# Designing a minibinder against a DnaA domain protein

The target is the chromosomal replication initiator DnaA C-terminal domain-containing protein from Sphingobacterium.

Target sequence: MIEPIIYVGLPTSQQNYISKNIESVFEAIFKTMGVSKSKLIGRSHFPLLVDSRIFFAWVLKNKFHFTSAQIAKELHRERTTISYYFEVFDARLETEPTFRRNHEAVLAELGRRF

Starting binder: SRSERIIERAREQSLAEHRRRIAGQSPRRRELIGKIVLFRFHMALEYEGVPFAEIPAARREQKRLLEAIAAAQ

The two are predicted to dock like this:
Amino acid sequence: MIEPIIYVGLPTSQQNYISKNIESVFEAIFKTMGVSKSKLIGRSHFPLLVDSRIFFAWVLKNKFHFTSAQIAKELHRERTTISYYFEVFDARLETEPTFRRNHEAVLAELGRRF
Amino acid sequence: SRSERIIERAREQSLAEHRRRIAGQSPRRRELIGKIVLFRFHMALEYEGVPFAEIPAARREQKRLLEAIAAAQ
Repeated sequence: MIEPIIYVGLPTSQQNYISKNIESVFEAIFKTMGVSKSKLIGRSHFPLLVDSRIFFAWVLKNKFHFTSAQIAKELHRERTTISYYFEVFDARLETEPTFRRNHEAVLAELGRRF
Repeated sequence: SRSERIIERAREQSLAEHRRRIAGQSPRRRELIGKIVLFRFHMALEYEGVPFAEIPAARREQKRLLEAIAAAQ
């Protein structure tokens, strides 16, 4: 995909910095979960893809302070979907060891990059 | 309608999952499972392209799901 997301009102250098960080998050998800950007923005509902989208959204919100609307644009999803990801996150983290382990792996990979 | 059938099926499937998962669980874990089941209901609607906010039947079926979850706690 070569369609950059434009954050209107920001200087070009800041837009490039934002795009680079987002690309690094996509790469971290690919390395840890095996899920490409094209699959993340696609329509498939497989559990691994849903989990990877939740982790992607969580990182953008908590590490880079993106809004739900901005994250929705990056994932080609509705803003309300992003809200559902955040509403379920703690429940899944508490009850699902595999989800928790994978979240930890994503954070570790991000720590090597940022 | 097709949307109403999809929504009803999603509620039925979500409730069946809830019943399977709460057996033998603590009150805390039953509460968390309820949240996860509600999430799956919304994901099923999104996968089928059903706009939850635009369809009154979707809100009614969500309420029925939440009431059934609460009754099982």

Every structure and binding outcome here is a computational prediction, not a measurement.

## Y47A and F52L

Binder Y47, on helix 2, rests against target H45, while binder loop residue F52 grazes target Y84. What happens when they become alanine and leucine?

Result: The modelled interaction gets stronger, and this candidate becomes the baseline for further swaps. Both contacts persist, although binder H42 loses its hydrogen bond to target Y84. Neither aromatic ring seems necessary, but the contacts do not explain the gain.

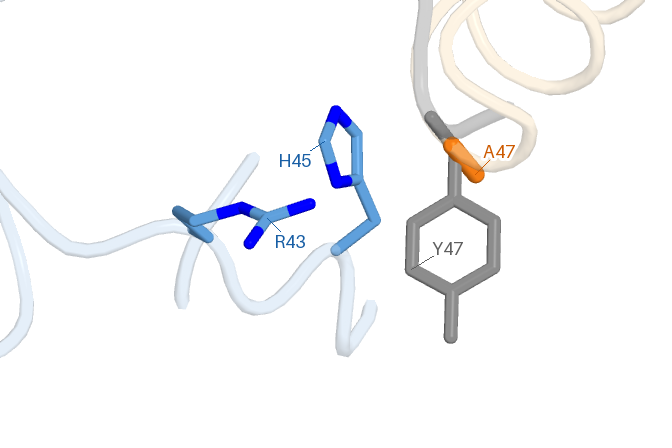
Y47A beside target R43 and H45, with the old side chain gray, the new one orange and target residues blue. In every panel, a dashed line is a polar contact in that particular model; the text goes by what most predictions agree on, which may be fewer bonds.

## K35H and A47L

On helix 2, binder K35 touches target A91, and binder A47 meets target H45. How do histidine and leucine, respectively, fare?

Result: The candidate ranks far lower and is dropped. It has no reliable docking position, and either swap could be responsible.

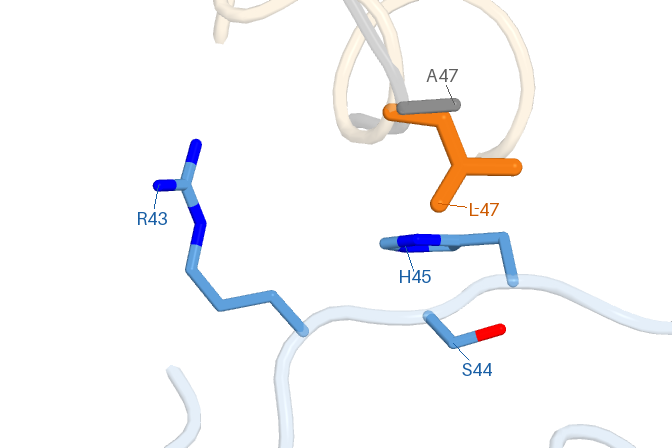
A47L laid onto the earlier pose, near target R43, S44 and H45.

## F39M and A47Q

Binder F39, on helix 2, nestles among target V50, I54, Y84, Y85 and V88. What if it becomes methionine, while binder A47, beside target H45, becomes glutamine?

Result: This is a much poorer predicted binder, with no dependable placement, so the baseline stands. Methionine may fill the hydrophobic pocket less well than a ring, though glutamine could also be at fault.

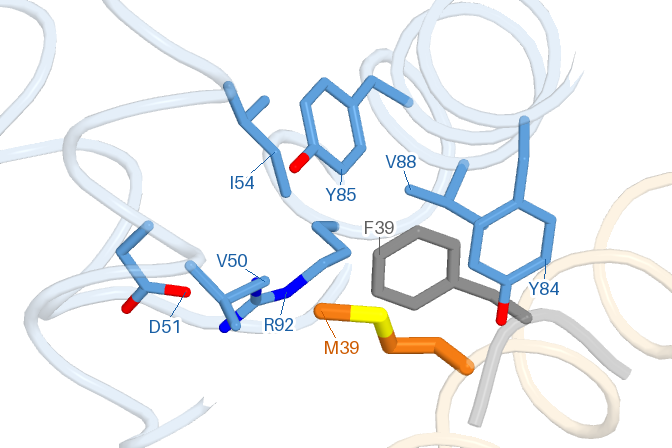
F39M among target V50, I54, Y84, Y85 and V88.

## L52Q

Binder loop residue L52 only brushes target Y84. What does a polar glutamine do here?

Result: The ranking hardly moves, and leucine stays. Binder Q52 reaches target E78, and binder R59 meets target Y84. Meanwhile, binder M43 leaves target Y85, and binder E46 loses its salt bridge to target R77 and its packing against target T81. These changes may cancel out.

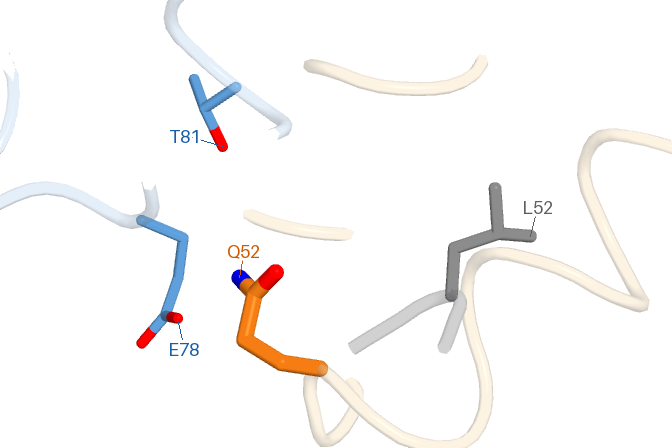
L52Q near target E78 and T81, with the old binder laid onto the new pose.

## R29H and M43E

On helix 2, binder R29 leans on target T95, and binder M43 on target Y84 and Y85. What follows from histidine at 29 and glutamate at 43?

Result: The modelled interaction gets much weaker, and both swaps are discarded. Binder H29 and E43 form hydrogen bonds to target E94 and H45, respectively, but binder E46 loses its polar links to target H45 and R77. Placing a charge against hydrophobic target V50, as binder E43 does, may cost more than the new bonds repay.

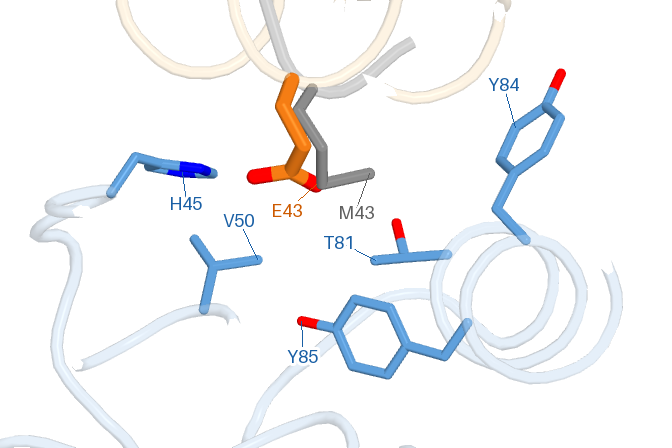
M43E amid target H45, V50, Y84 and Y85.

## R28Q and E46N

Binder R28 and E46, on helix 2, form salt bridges with target E94 and R77, respectively, and the glutamate also hydrogen-bonds to target H45 and T81. What if both become neutral amides?

Result: The baseline holds, as this candidate ranks far lower. No convincing complex emerges, possibly because charge pairs disappear at both ends of the helix.

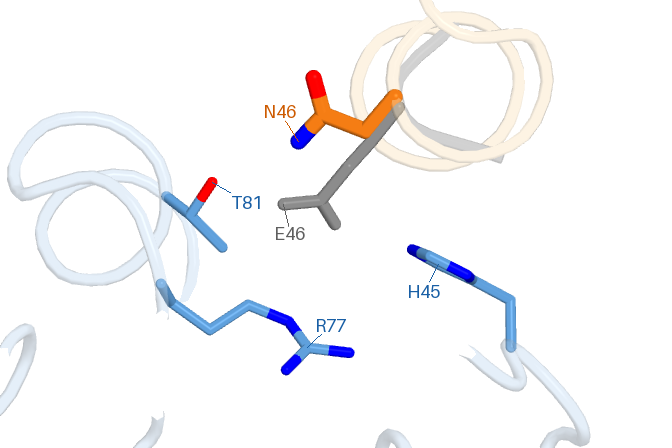
E46N laid onto the earlier pose, near target H45, R77 and T81.

## R29E and F39R

Binder R29 touches target T95, and binder F39 fills the hydrophobic pocket. How does the design respond to glutamate at 29 and arginine at 39?

Result: It is a far poorer predicted binder and is set aside, its placement uncertain. Burying arginine is probably costly, and the glutamate may also repel target E94.

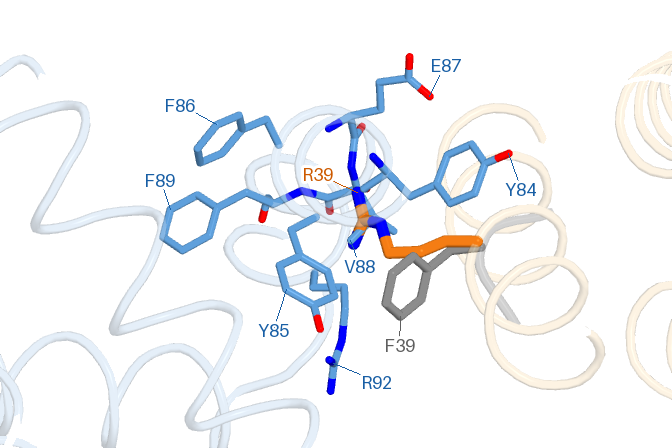
F39R laid onto the earlier pose, near target Y84, Y85, V88 and R92.

## H42R

Binder H42, on helix 2, lies against target Y84. What does arginine change?

Result: The candidate ranks higher and becomes the baseline. Binder R42 keeps that contact and adds a salt bridge to target E87, although binder E46 loses its hydrogen bond to target H45. Arginine's reach and positive charge probably account for the gain.

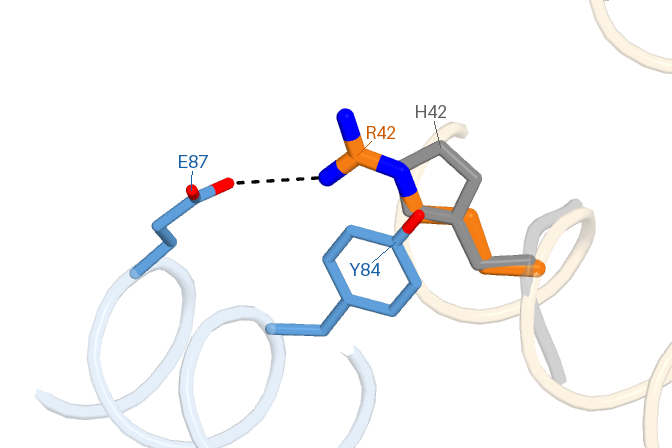
H42R beside target Y84 and E87.

## R29E and M43K

Binder R29 contacts target T95, while binder M43 now sits against target V50 and Y85. What comes of glutamate at 29 and lysine at 43?

Result: The modelled interaction gets far weaker, so neither is kept. The binder docks differently, and neither new residue holds a lasting contact. Charge of either sign may be unwelcome at 43, but neither swap is isolated.

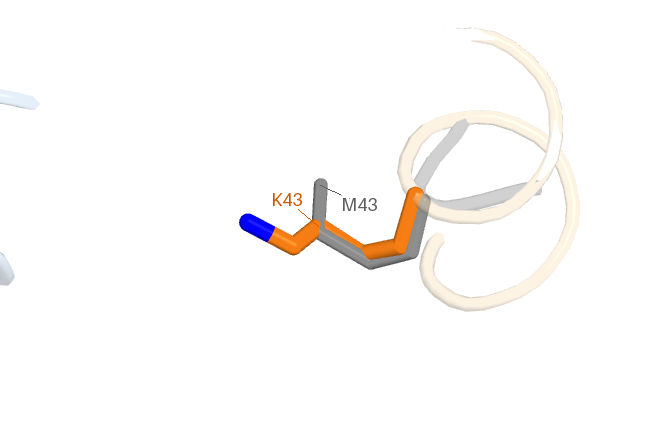
M43K with the old binder laid onto the new pose and no target residue near enough to draw.

## A47L

Binder A47 sits against target H45. What does leucine do as the only swap?

Result: It makes a much poorer predicted binder, and alanine stays. No trustworthy docking remains. Leucine's branched shape may fit badly here, since size alone cannot explain why the original tyrosine is accommodated.

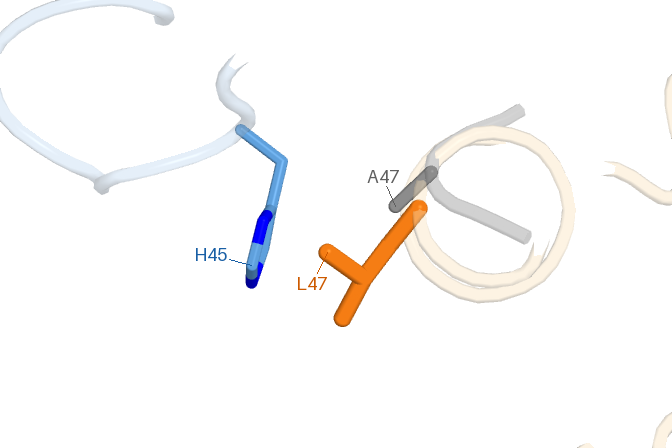
A47L next to target H45.

## L32A and M43L

Binder L32, on helix 2, spans target A91, E94 and T95, and binder M43 touches target V50 and Y85. What if they become alanine and leucine?

Result: Ranking far lower, the candidate is dropped. Its position on the target is unresolved. Alanine may leave a gap, or leucine may lack the flexibility of methionine.

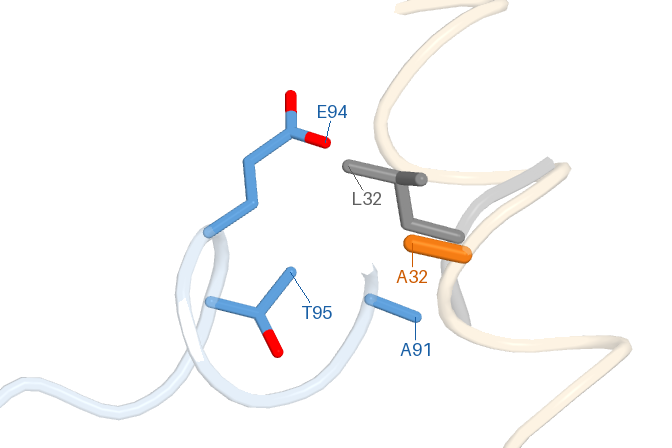
L32A facing target A91, E94 and T95.

## R28K and A47S

Binder R28 pairs with target E94, and binder A47 touches target H45. How do lysine and serine compare?

Result: The ranking is essentially unchanged, as is the baseline. Binder K28 only grazes target E94, while binder S47 still meets target H45. This suggests that the salt bridge is dispensable and that another small residue fits at 47.

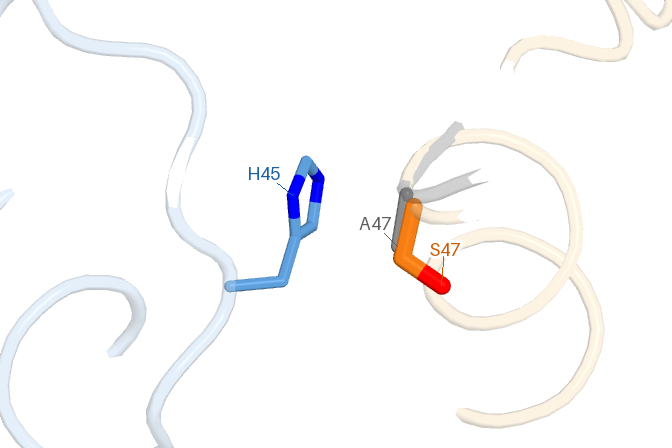
A47S next to target H45.

## E8A and P51R

Neither binder E8, on helix 1, nor binder P51, in a loop, touches the target consistently. What happens with alanine at 8 and arginine at 51?

Result: This is a better predicted binder, and both swaps join the baseline. Binder R51 forms a salt bridge with target E78, while binder A8 makes no lasting contact. The new charge pair is the likelier cause, though it is not tested alone.

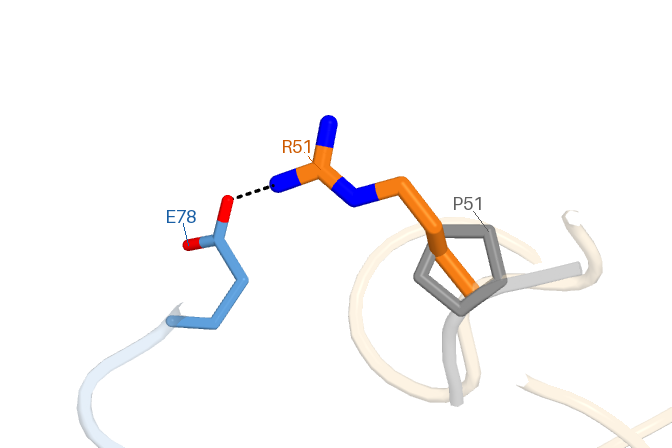
P51R near target E78.

## R42Y and A47D

Binder R42 lies on target Y84 and pairs with target E87, while binder A47 meets target H45. What do tyrosine and aspartate bring?

Result: The candidate ranks far below the baseline and is discarded. Binder Y42 keeps the packing but loses the salt bridge, and binder D47 adds a hydrogen bond to target H45. The lost charge pair, or the cost of stripping water from aspartate, may outweigh that bond.

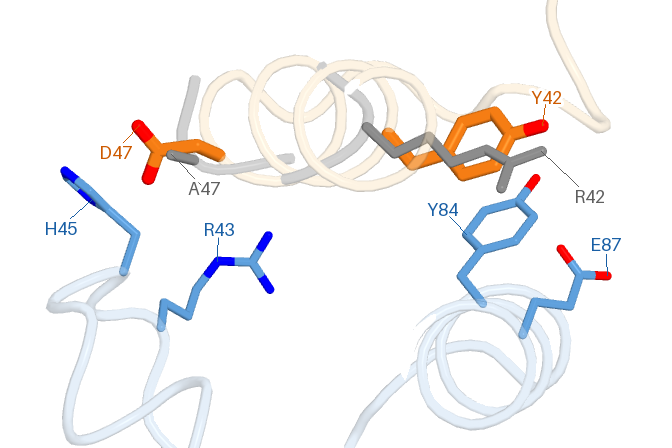
R42Y and A47D with target R43, H45, Y84 and E87.

## R29M and R60A

Binder R29 rests on target T95, whereas binder R60, on helix 3, has no regular target partner. What if they become methionine and alanine?

Result: The modelled interaction gets much weaker, leaving the baseline in place. No reliable complex forms. Losing positive charge near target E94 might matter, as might an effect on the binder's fold.

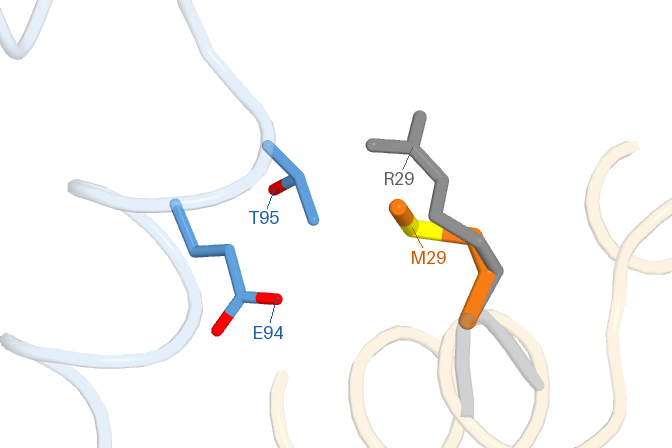
R29M laid onto the earlier pose, near target E94 and T95.

## K35I

Binder K35 lies against target A91. How does isoleucine fare there?

Result: It ranks far lower, so lysine stays. Binder I35 touches target V88 instead, and binder L52 loses contact with target Y84. The branched side chain may nudge the helix, though these small changes hardly explain so large a drop.

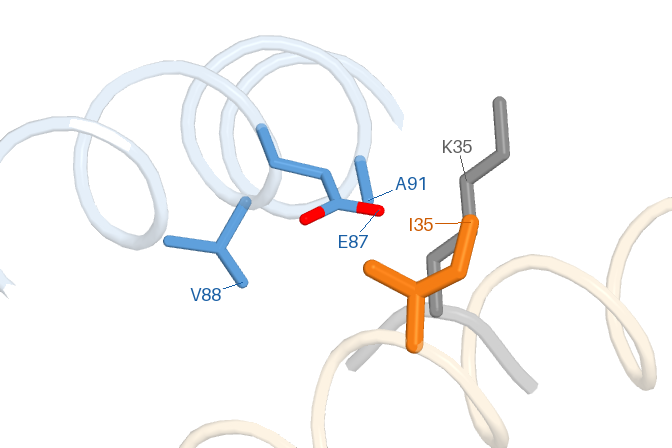
K35I near target E87, V88 and A91.

## The final design

The best design carries E8A, H42R, Y47A, P51R and F52L. It ranks far higher than the start and has a confidently predicted interface.

Final sequence: SRSERIIARAREQSLAEHRRRIAGQSPRRRELIGKIVLFRFRMALEAEGVRLAEIPAARREQKRLLEAIAAAQ

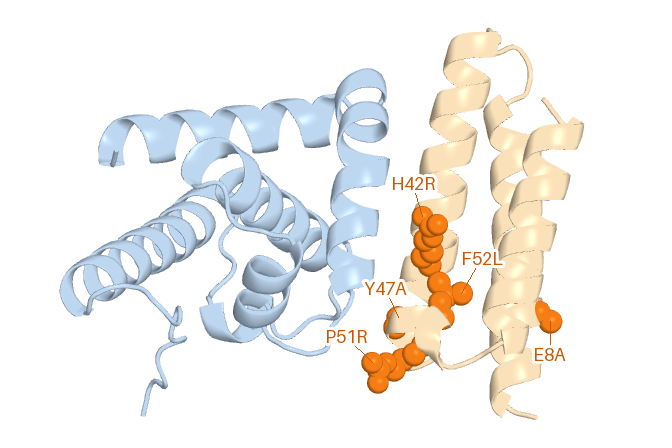
The final complex, with the target pale blue, the binder pale orange and changed side chains as orange spheres.

## What does this target want from a binder?

The predictions favor a helix with a hydrophobic center and polar edges. Binder F39 supplies an aromatic ring for the pocket of target V50, I54, Y84, Y85 and V88, flanked by nonpolar binder L32, I36 and M43. Arginine is favored at binder position 42, and probably at 51, to pair with target E87 and E78. Binder E46 hydrogen-bonds to target T81, and alanine or serine suits position 47 beside target H45. The best candidates keep binder R29 and K35, while position 28 appears to accept lysine.

The clearest swaps to avoid are A47L and K35I, each sharply disfavored alone. Paired swaps argue more tentatively against replacing binder F39, shrinking L32, neutralizing E46 or putting a charge at 43.